Mutating a minibinder against a Methylobacterium DUF2188 protein

The starting design was a helical minibinder of 82 residues, seated against a helix and the neighbouring strands of its target, a DUF2188 domain-containing protein from Methylobacterium. Every structure and outcome here was computed, and nothing was measured in a laboratory.

Target sequence: MEASDLKDHPPFRVITFRDGQEVISEDVETEVAARTRFASAIDLCQSRDAAHSHRVELHSGGETIETWPQSGA

Starting binder sequence: MSAKEALEFVKSERFKRIIRRLIKRQKRMRGDLEIDEDETVEIIVSNVASQVRRNPKATYTENDLIEFAARALALYIALESQ

In silico complex, binder last:
Amino acid sequence: MEASDLKDHPPFRVITFRDGQEVISEDVETEVAARTRFASAIDLCQSRDAAHSHRVELHSGGETIETWPQSGA
Amino acid sequence: MSAKEALEFVKSERFKRIIRRLIKRQKRMRGDLEIDEDETVEIIVSNVASQVRRNPKATYTENDLIEFAARALALYIALESQ
Repeated sequence: MEASDLKDHPPFRVITFRDGQEVISEDVETEVAARTRFASAIDLCQSRDAAHSHRVELHSGGETIETWPQSGA
Repeated sequence: MSAKEALEFVKSERFKRIIRRLIKRQKRMRGDLEIDEDETVEIIVSNVASQVRRNPKATYTENDLIEFAARALALYIALESQ
């Protein structure tokens, strides 16, 4: 409860990049909503077969805590 | 409203009309954005429904769902426009 709660704290952002350039970002007030928006952005990118040119990042407290696509996969 | 009620709302004609208004606004802001309105509505409805299904214990307002649609639409347009 403690360490993971500190790691995942507001402010949250979901950011989509195209070819390394930020094309859209969303400020999200809660972790649950942010993770939902992160998944939603991925679903849209995947449905458009855009993984080769797009990345989605989830930010918590100004830090990137998750990225899609995951490197090394 | 509950996640079950939200899923019913996102499939409603009222919610789809709201999405169509959002699309119209985006077309005015971006000039001649060439997206298929009917296809886009279905994509956005599907995406918002997926968001609701990911959080089945949460409650929602109509404004929450409309905001989800607006955010999904903005990203979809960014994907389509470069």

The binder's third helix lay along the target helix. Its Asn47 and Gln51 hydrogen-bonded to target Ser40, its Arg54 formed a salt bridge with target Asp43, and Asn55, in the following loop, hydrogen-bonded to target Thr36. The fourth helix set Leu75 and Leu79 against a largely nonpolar patch that included target Ile24, Ala41, Leu44 and Cys45. Each trial was compared with the parent, meaning the best design up to that point.

Trial 1 changed binder glutamate 80 to valine, removing a salt bridge between the fourth helix and target Arg48. Predicted binding was about the same, and the parent stayed. The valine rested against Arg48, so nonpolar contact may have made up for the lost charge pair.

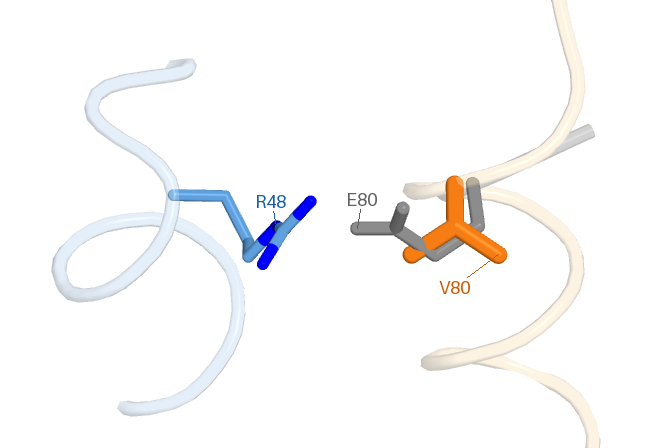
Glutamate 80 to valine beside target Arg48, with the old side chain in gray, the new one in orange and the target in blue. Here and below, any dashes link polar atoms that lie close in one sampled model; the text goes by what most predictions agree on, which may be fewer bonds.

Trial 2 changed arginine 54 to leucine in the binder's third helix, where the arginine touched target Ala39 and paired with Asp43. The mutation was predicted to make little difference to binding and was dropped. Leucine leaned on target Thr36 instead, while binder Glu39 gained a salt bridge to target Arg48 and binder Ala78 met target Val23. The bridge to Asp43 appeared replaceable.

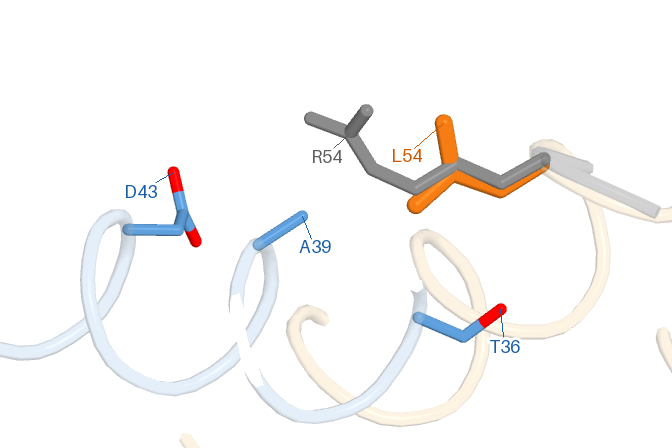
Arginine 54 to leucine, with target Thr36, Ala39 and Asp43.

In trial 3, the mutation was leucine 79 to isoleucine, at a fourth-helix position that lay against target Leu44, Cys45 and His54. It was predicted to improve binding, and this design became the parent. Isoleucine kept those neighbours and added target Arg48. Elsewhere, binder Glu39 paired with Arg48, and binder Ser81 gained a backbone hydrogen bond with target Arg18. Isoleucine is the same size as leucine but branches closer to the backbone, so the gain probably came from shape.

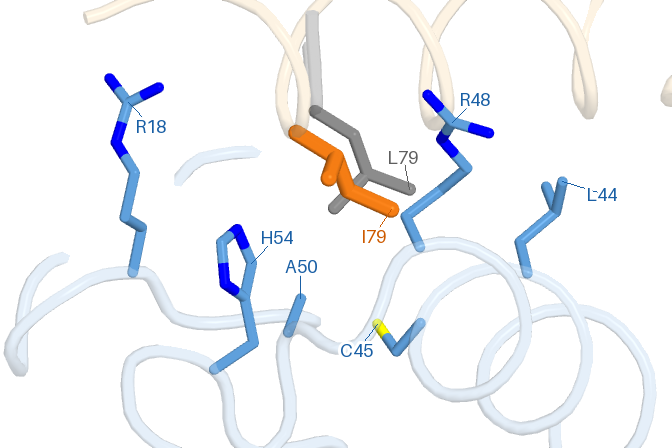
Leucine 79 to isoleucine, with target Leu44, Cys45, Arg48 and His54.

Trial 4 reversed a charge in the binder's second helix, glutamate 13 to lysine. The glutamate had no lasting contact with the target. Predicted binding hardly moved, and the parent was retained. Lysine found no partner either, as might be expected away from the interface.

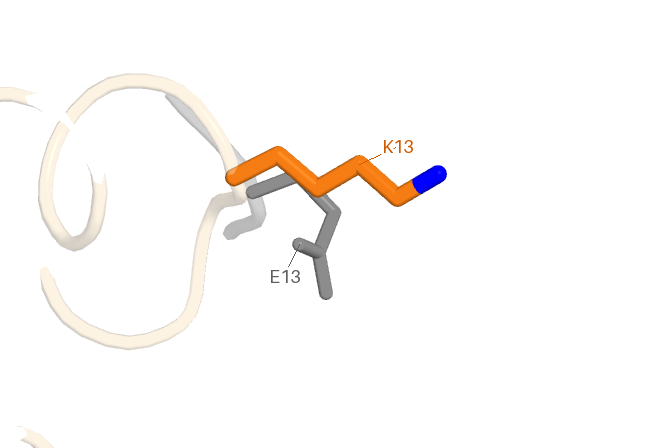
Glutamate 13 to lysine, with no target residue near enough to draw.

Trial 5 changed glutamine 82 to isoleucine at the binder's C-terminus, which only grazed target Arg18. With predicted binding essentially unchanged, the mutation was set aside. Isoleucine was just as loosely engaged, although binder Tyr76 picked up contact with target Leu44. A chain end may be too mobile to profit from a greasier side chain.

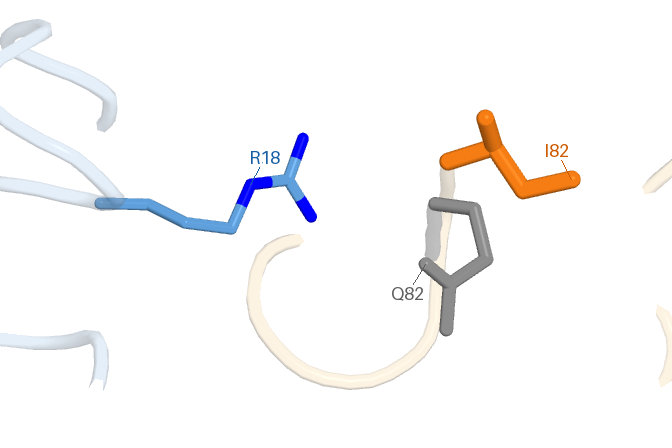
Glutamine 82 to isoleucine, with target Arg18.

Trial 6 changed tyrosine 76 to glutamate in the fourth helix, where the tyrosine lay against target Arg48. This was predicted to impair binding severely, and the parent stood. The mutant could not be placed on the target with confidence, so its contacts were unknown. An acid beside an arginine may look attractive, but the broad aromatic ring probably supplied packing that glutamate could not replace.

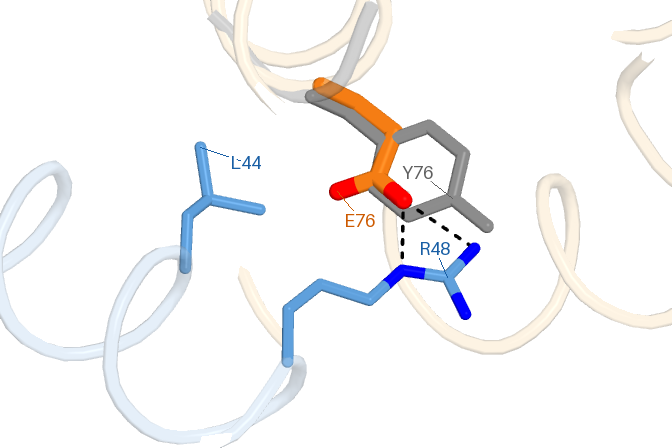
Tyrosine 76 to glutamate, with target Leu44 and Arg48.

Trial 7 changed glutamate 39 to glutamine, neutralizing a third-helix residue that formed a salt bridge with target Arg48. Binding was predicted to stay level, and the mutation was not kept. Glutamine merely brushed Arg48, and a bridge between binder Arg71 and target Glu26 also disappeared. Neither pair seemed to contribute much, as is common where water competes for surface charges.

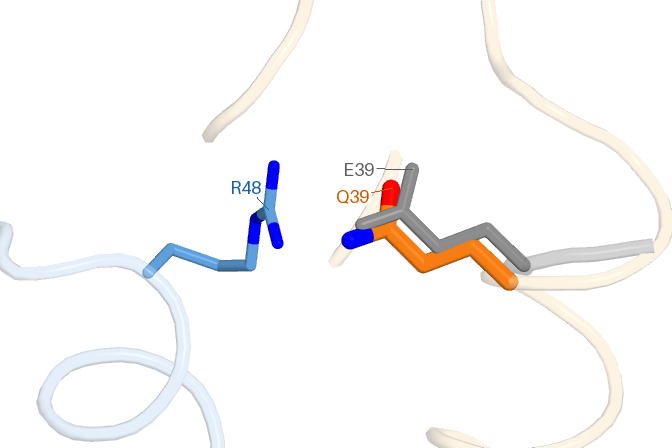
Glutamate 39 to glutamine, with target Arg48.

Trial 8 changed asparagine 47 to threonine in the third helix. The asparagine hydrogen-bonded to both the backbone and side chain of target Ser40 and touched Leu44. The mutation was predicted to impair binding and was discarded. Threonine retained only a glancing contact with Leu44. Binder Gln51 and Asn55 also lost their hydrogen bonds to target Ser40 and Thr36, and binder Glu39 lost its salt bridge. The longer amide side chain, able to donate and accept hydrogen bonds, probably held this whole helix in register.

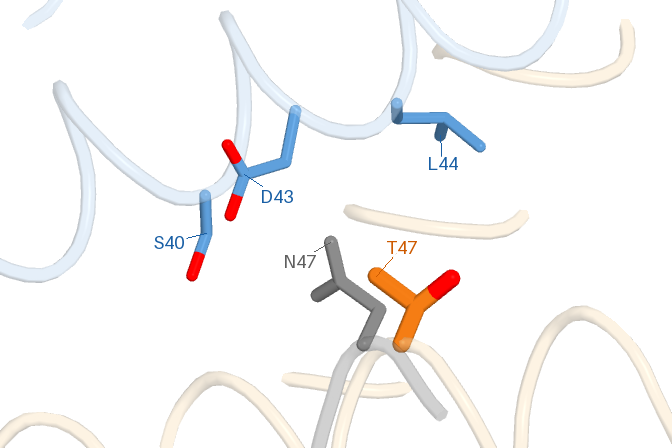
Asparagine 47 to threonine, with target Ser40, Asp43 and Leu44.

Trial 9 changed binder glutamate 39 to aspartate, shortening the partner of target Arg48 while keeping its charge. Predicted binding remained much as before, so the parent continued. Aspartate made no consistent contact with the target, a further sign that this bridge was dispensable.

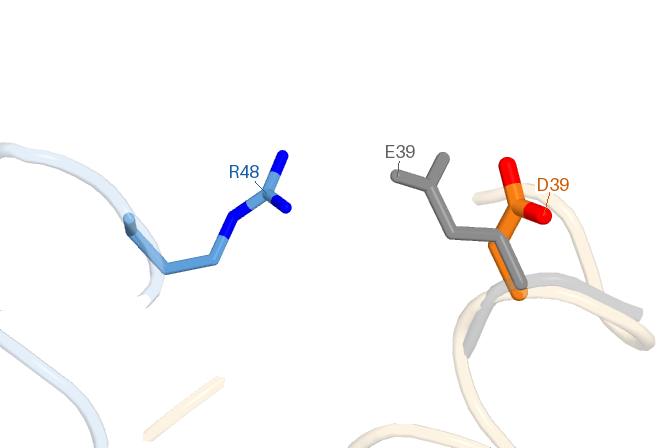
Glutamate 39 to aspartate, with target Arg48.

In trial 10, the mutation was alanine 78 to phenylalanine in the fourth helix. The alanine touched target Val23 and shared a backbone hydrogen bond with Arg18. No appreciable change in binding was predicted, and alanine stayed. Phenylalanine preserved those contacts and reached target Ile24, but binder Arg71 lost its bridge to target Glu26, and binder Ser81 its backbone bond with Arg18. The gains and losses may have cancelled.

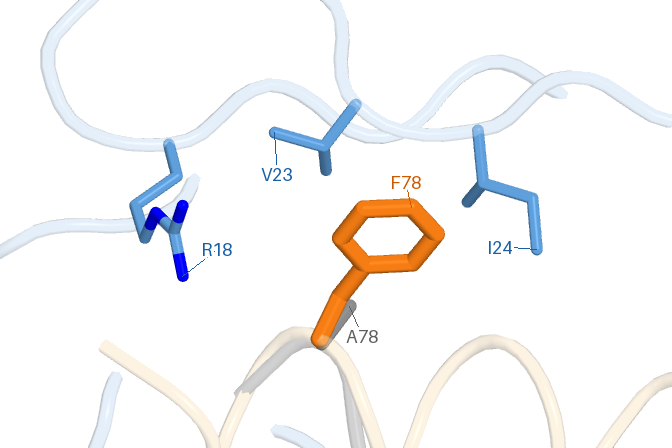
Alanine 78 to phenylalanine, with target Arg18, Val23 and Ile24.

Trial 11 changed alanine 72 to tyrosine, also in the fourth helix, where the alanine just reached target Leu44. The mutation was predicted to impair binding greatly and went no further. No reliable arrangement of the complex emerged, leaving no contacts to interpret. Plausibly there was room for a methyl group here, while a large ring held the surfaces apart.

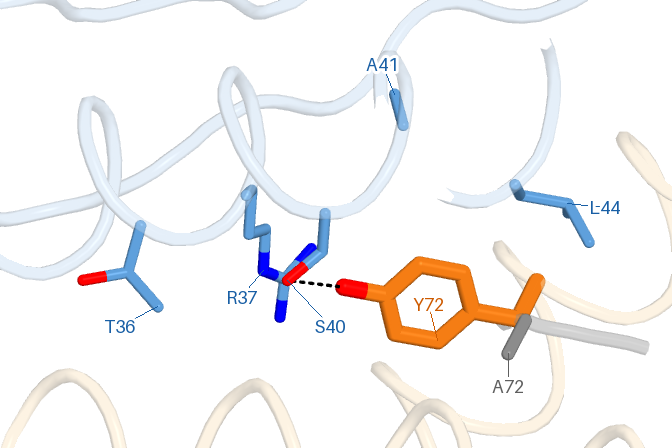
Alanine 72 to tyrosine, with target Arg37, Ser40, Ala41 and Leu44.

Trial 12 repeated glutamate 80 to valine, now in the parent carrying Ile79. The glutamate still formed its salt bridge with target Arg48. This time the mutation was predicted to improve binding, giving a new parent. Valine again lay against Arg48, binder Tyr76 gained contact with target Leu44, and binder Ser50 lost a hydrogen bond to target Asp43. Only position 79 distinguished this trial from the first, which suggests that Ile79 seated the helix in a way that made a nonpolar neighbour useful.

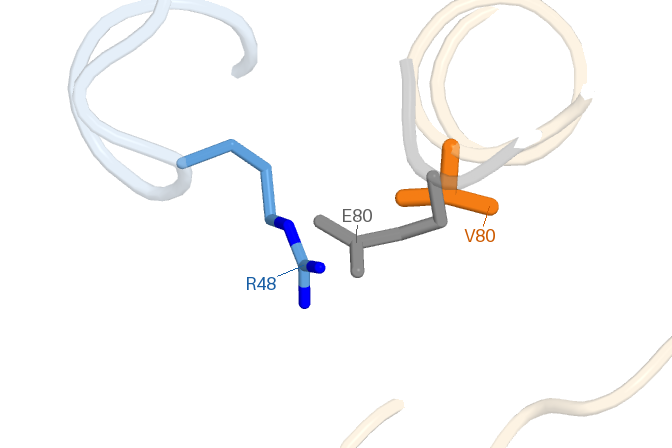
Glutamate 80 to valine, with target Arg48.

Trial 13 changed asparagine 55 to leucine in the loop after the third helix, removing a hydrogen bond to target Thr36. The prediction was for impaired binding, and asparagine was retained. Leucine settled against target Val32 and Ala33, while binder Arg54 paired with target Asp43 and binder Arg71 touched target Glu26. These additions apparently did not repay the loss of a well-placed hydrogen bond.

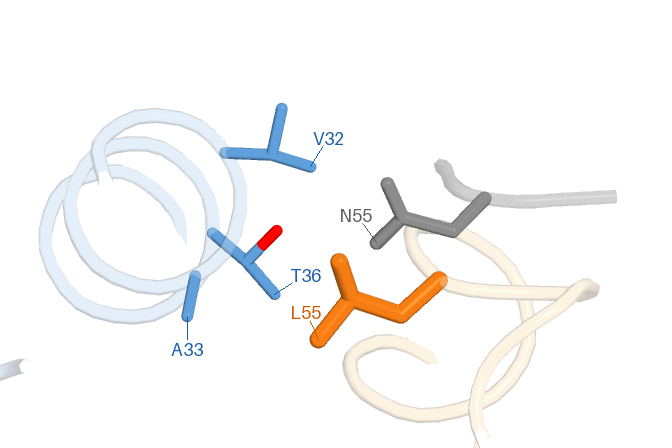
Asparagine 55 to leucine, with target Val32, Ala33 and Thr36.

Trial 14 changed glutamine 82 to asparagine, shortening the terminal binder residue that skimmed target Arg18. It left predicted binding about where it was and was not adopted. Asparagine made the same faint contact, again suggesting that this side chain mattered little.

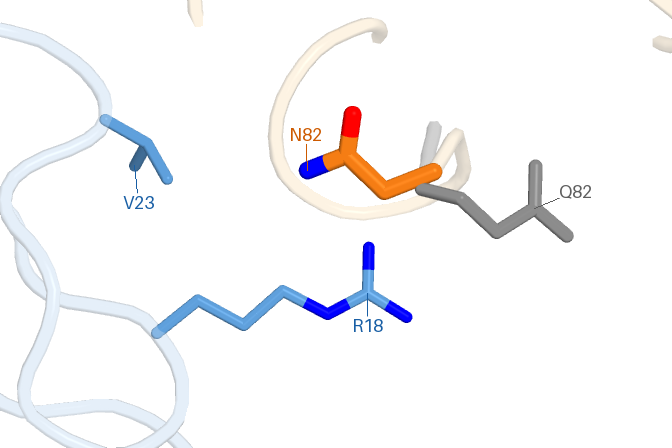
Glutamine 82 to asparagine, with target Arg18 and Val23.

Trial 15 changed leucine 75 to valine in the fourth helix, where the leucine nestled among target Thr16, Ile24, Ala41 and Leu44. Binding was predicted to improve, and the mutant became the parent. Valine gave up Thr16 but kept the others, and binder Ile79 gained a backbone hydrogen bond with target His54. The smaller side chain may have let the helix settle closer to the target.

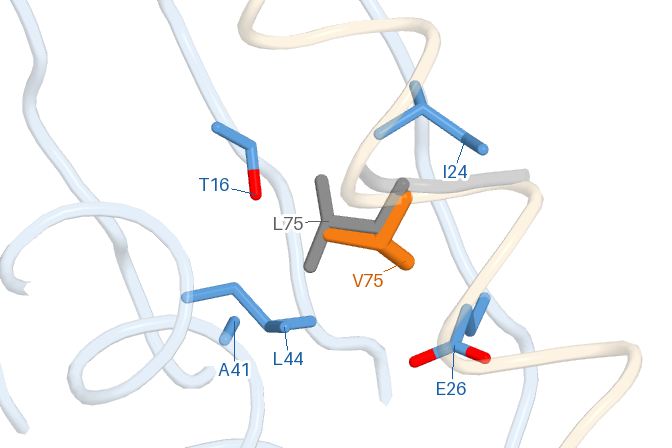
Leucine 75 to valine, with target Thr16, Ile24, Ala41 and Leu44.

Trial 16 changed binder isoleucine 79 to leucine, restoring the starting residue. The isoleucine touched target Leu44, Cys45, Arg48 and His54 and had backbone hydrogen bonds with Arg18 and His54. The reversal was predicted to impair binding sharply, so isoleucine stayed. Leucine lost the Arg48 contact and the hydrogen bond with His54. Binder Val75 also parted from target Ala41, and binder Tyr76 lost a hydrogen bond to Arg48. The penalty exceeded the original gain, suggesting that the fit with Val75 and Val80 depended on the isoleucine's shape.

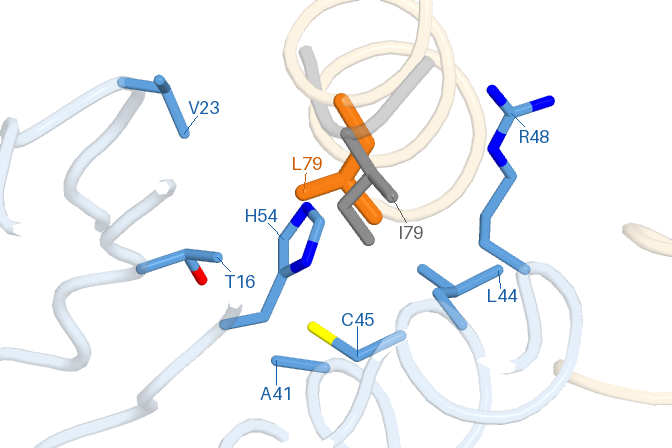
Isoleucine 79 to leucine, with target Ala41, Leu44, Cys45, Arg48 and His54.

Trial 17 changed glutamine 51 to glutamate in the third helix. The glutamine lay against target Thr36 and Ser40 and hydrogen-bonded to Arg37 and Ser40. This was predicted to impair binding, and the parent was kept. Glutamate still touched Thr36 and formed a salt bridge with Arg37, but it let go of Ser40. A carboxylate cannot donate a hydrogen bond as an amide can, which may explain why the new charge pair was a poor trade.

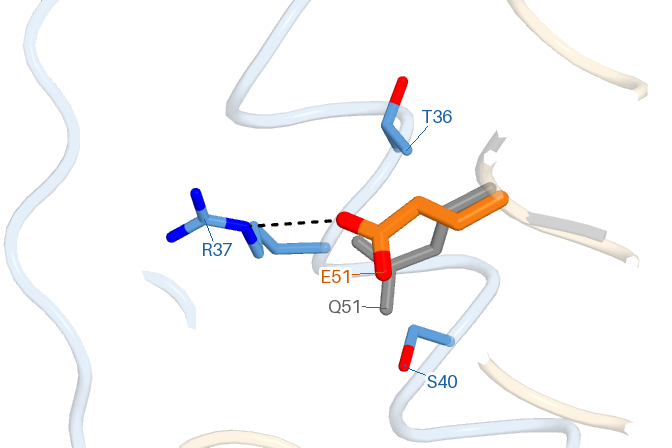
Glutamine 51 to glutamate, with target Thr36, Arg37 and Ser40.

Trial 18 changed lysine 27 to leucine in the second helix, where the lysine had no persistent target contact. The effect on predicted binding was negligible, and the mutation was left out. Leucine likewise stayed clear of the target, which probably explains the result.

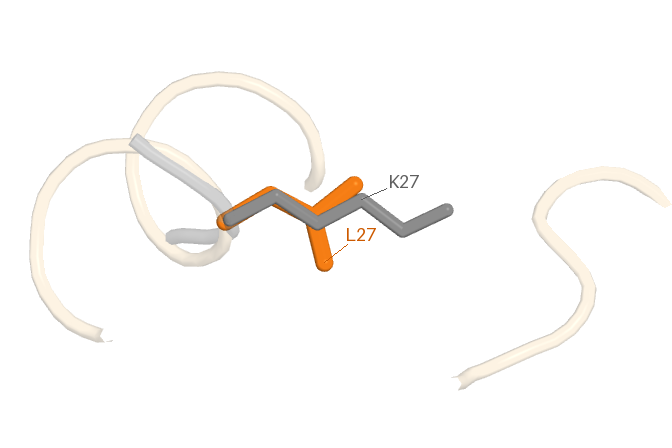
Lysine 27 to leucine, with no target residue near enough to draw.

The best design was therefore the one from trial 15, carrying leucine 75 to valine, leucine 79 to isoleucine and glutamate 80 to valine. Together these mutations were predicted to improve binding greatly over the start, and the interface was modelled with confidence.

Final binder sequence: MSAKEALEFVKSERFKRIIRRLIKRQKRMRGDLEIDEDETVEIIVSNVASQVRRNPKATYTENDLIEFAARALAVYIAIVSQ

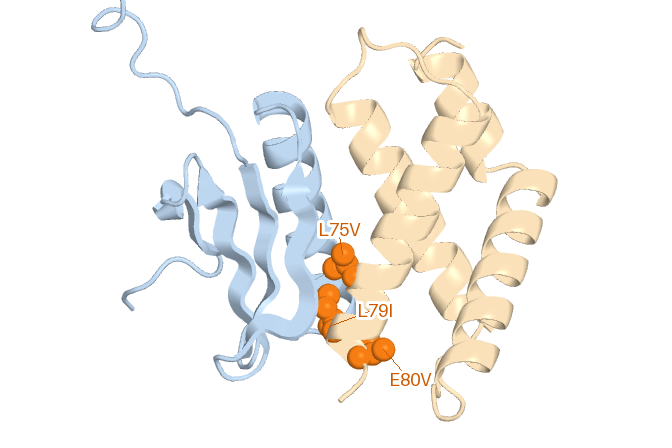
The final complex, with the target in pale blue, the binder in pale orange and the side chains that differ from the start as orange spheres.

The predictions favor a binder that meets this target with a compact nonpolar face and a row of neutral amides. On the fourth helix, they favor valine at 75 against target Ile24, Ala41 and Leu44, and isoleucine at 79 against target Leu44, Cys45, Arg48 and His54. Target Arg48 is well served by packing from binder Tyr76 and, when Ile79 is present, Val80. In and just after the third helix, they favor Asn47, Gln51 and Asn55 as hydrogen-bonding partners for target Ser40, Arg37 and Thr36.

The changes tried at binder positions 13, 27, 39, 54, 78 and 82 made little predicted difference. The predictions argue against a bulky ring at 72, an acid at 76, leucine at 79, and trading the amides at 47, 51 or 55 for side chains that give up their hydrogen bonds, even when a salt bridge or extra nonpolar contact comes in return.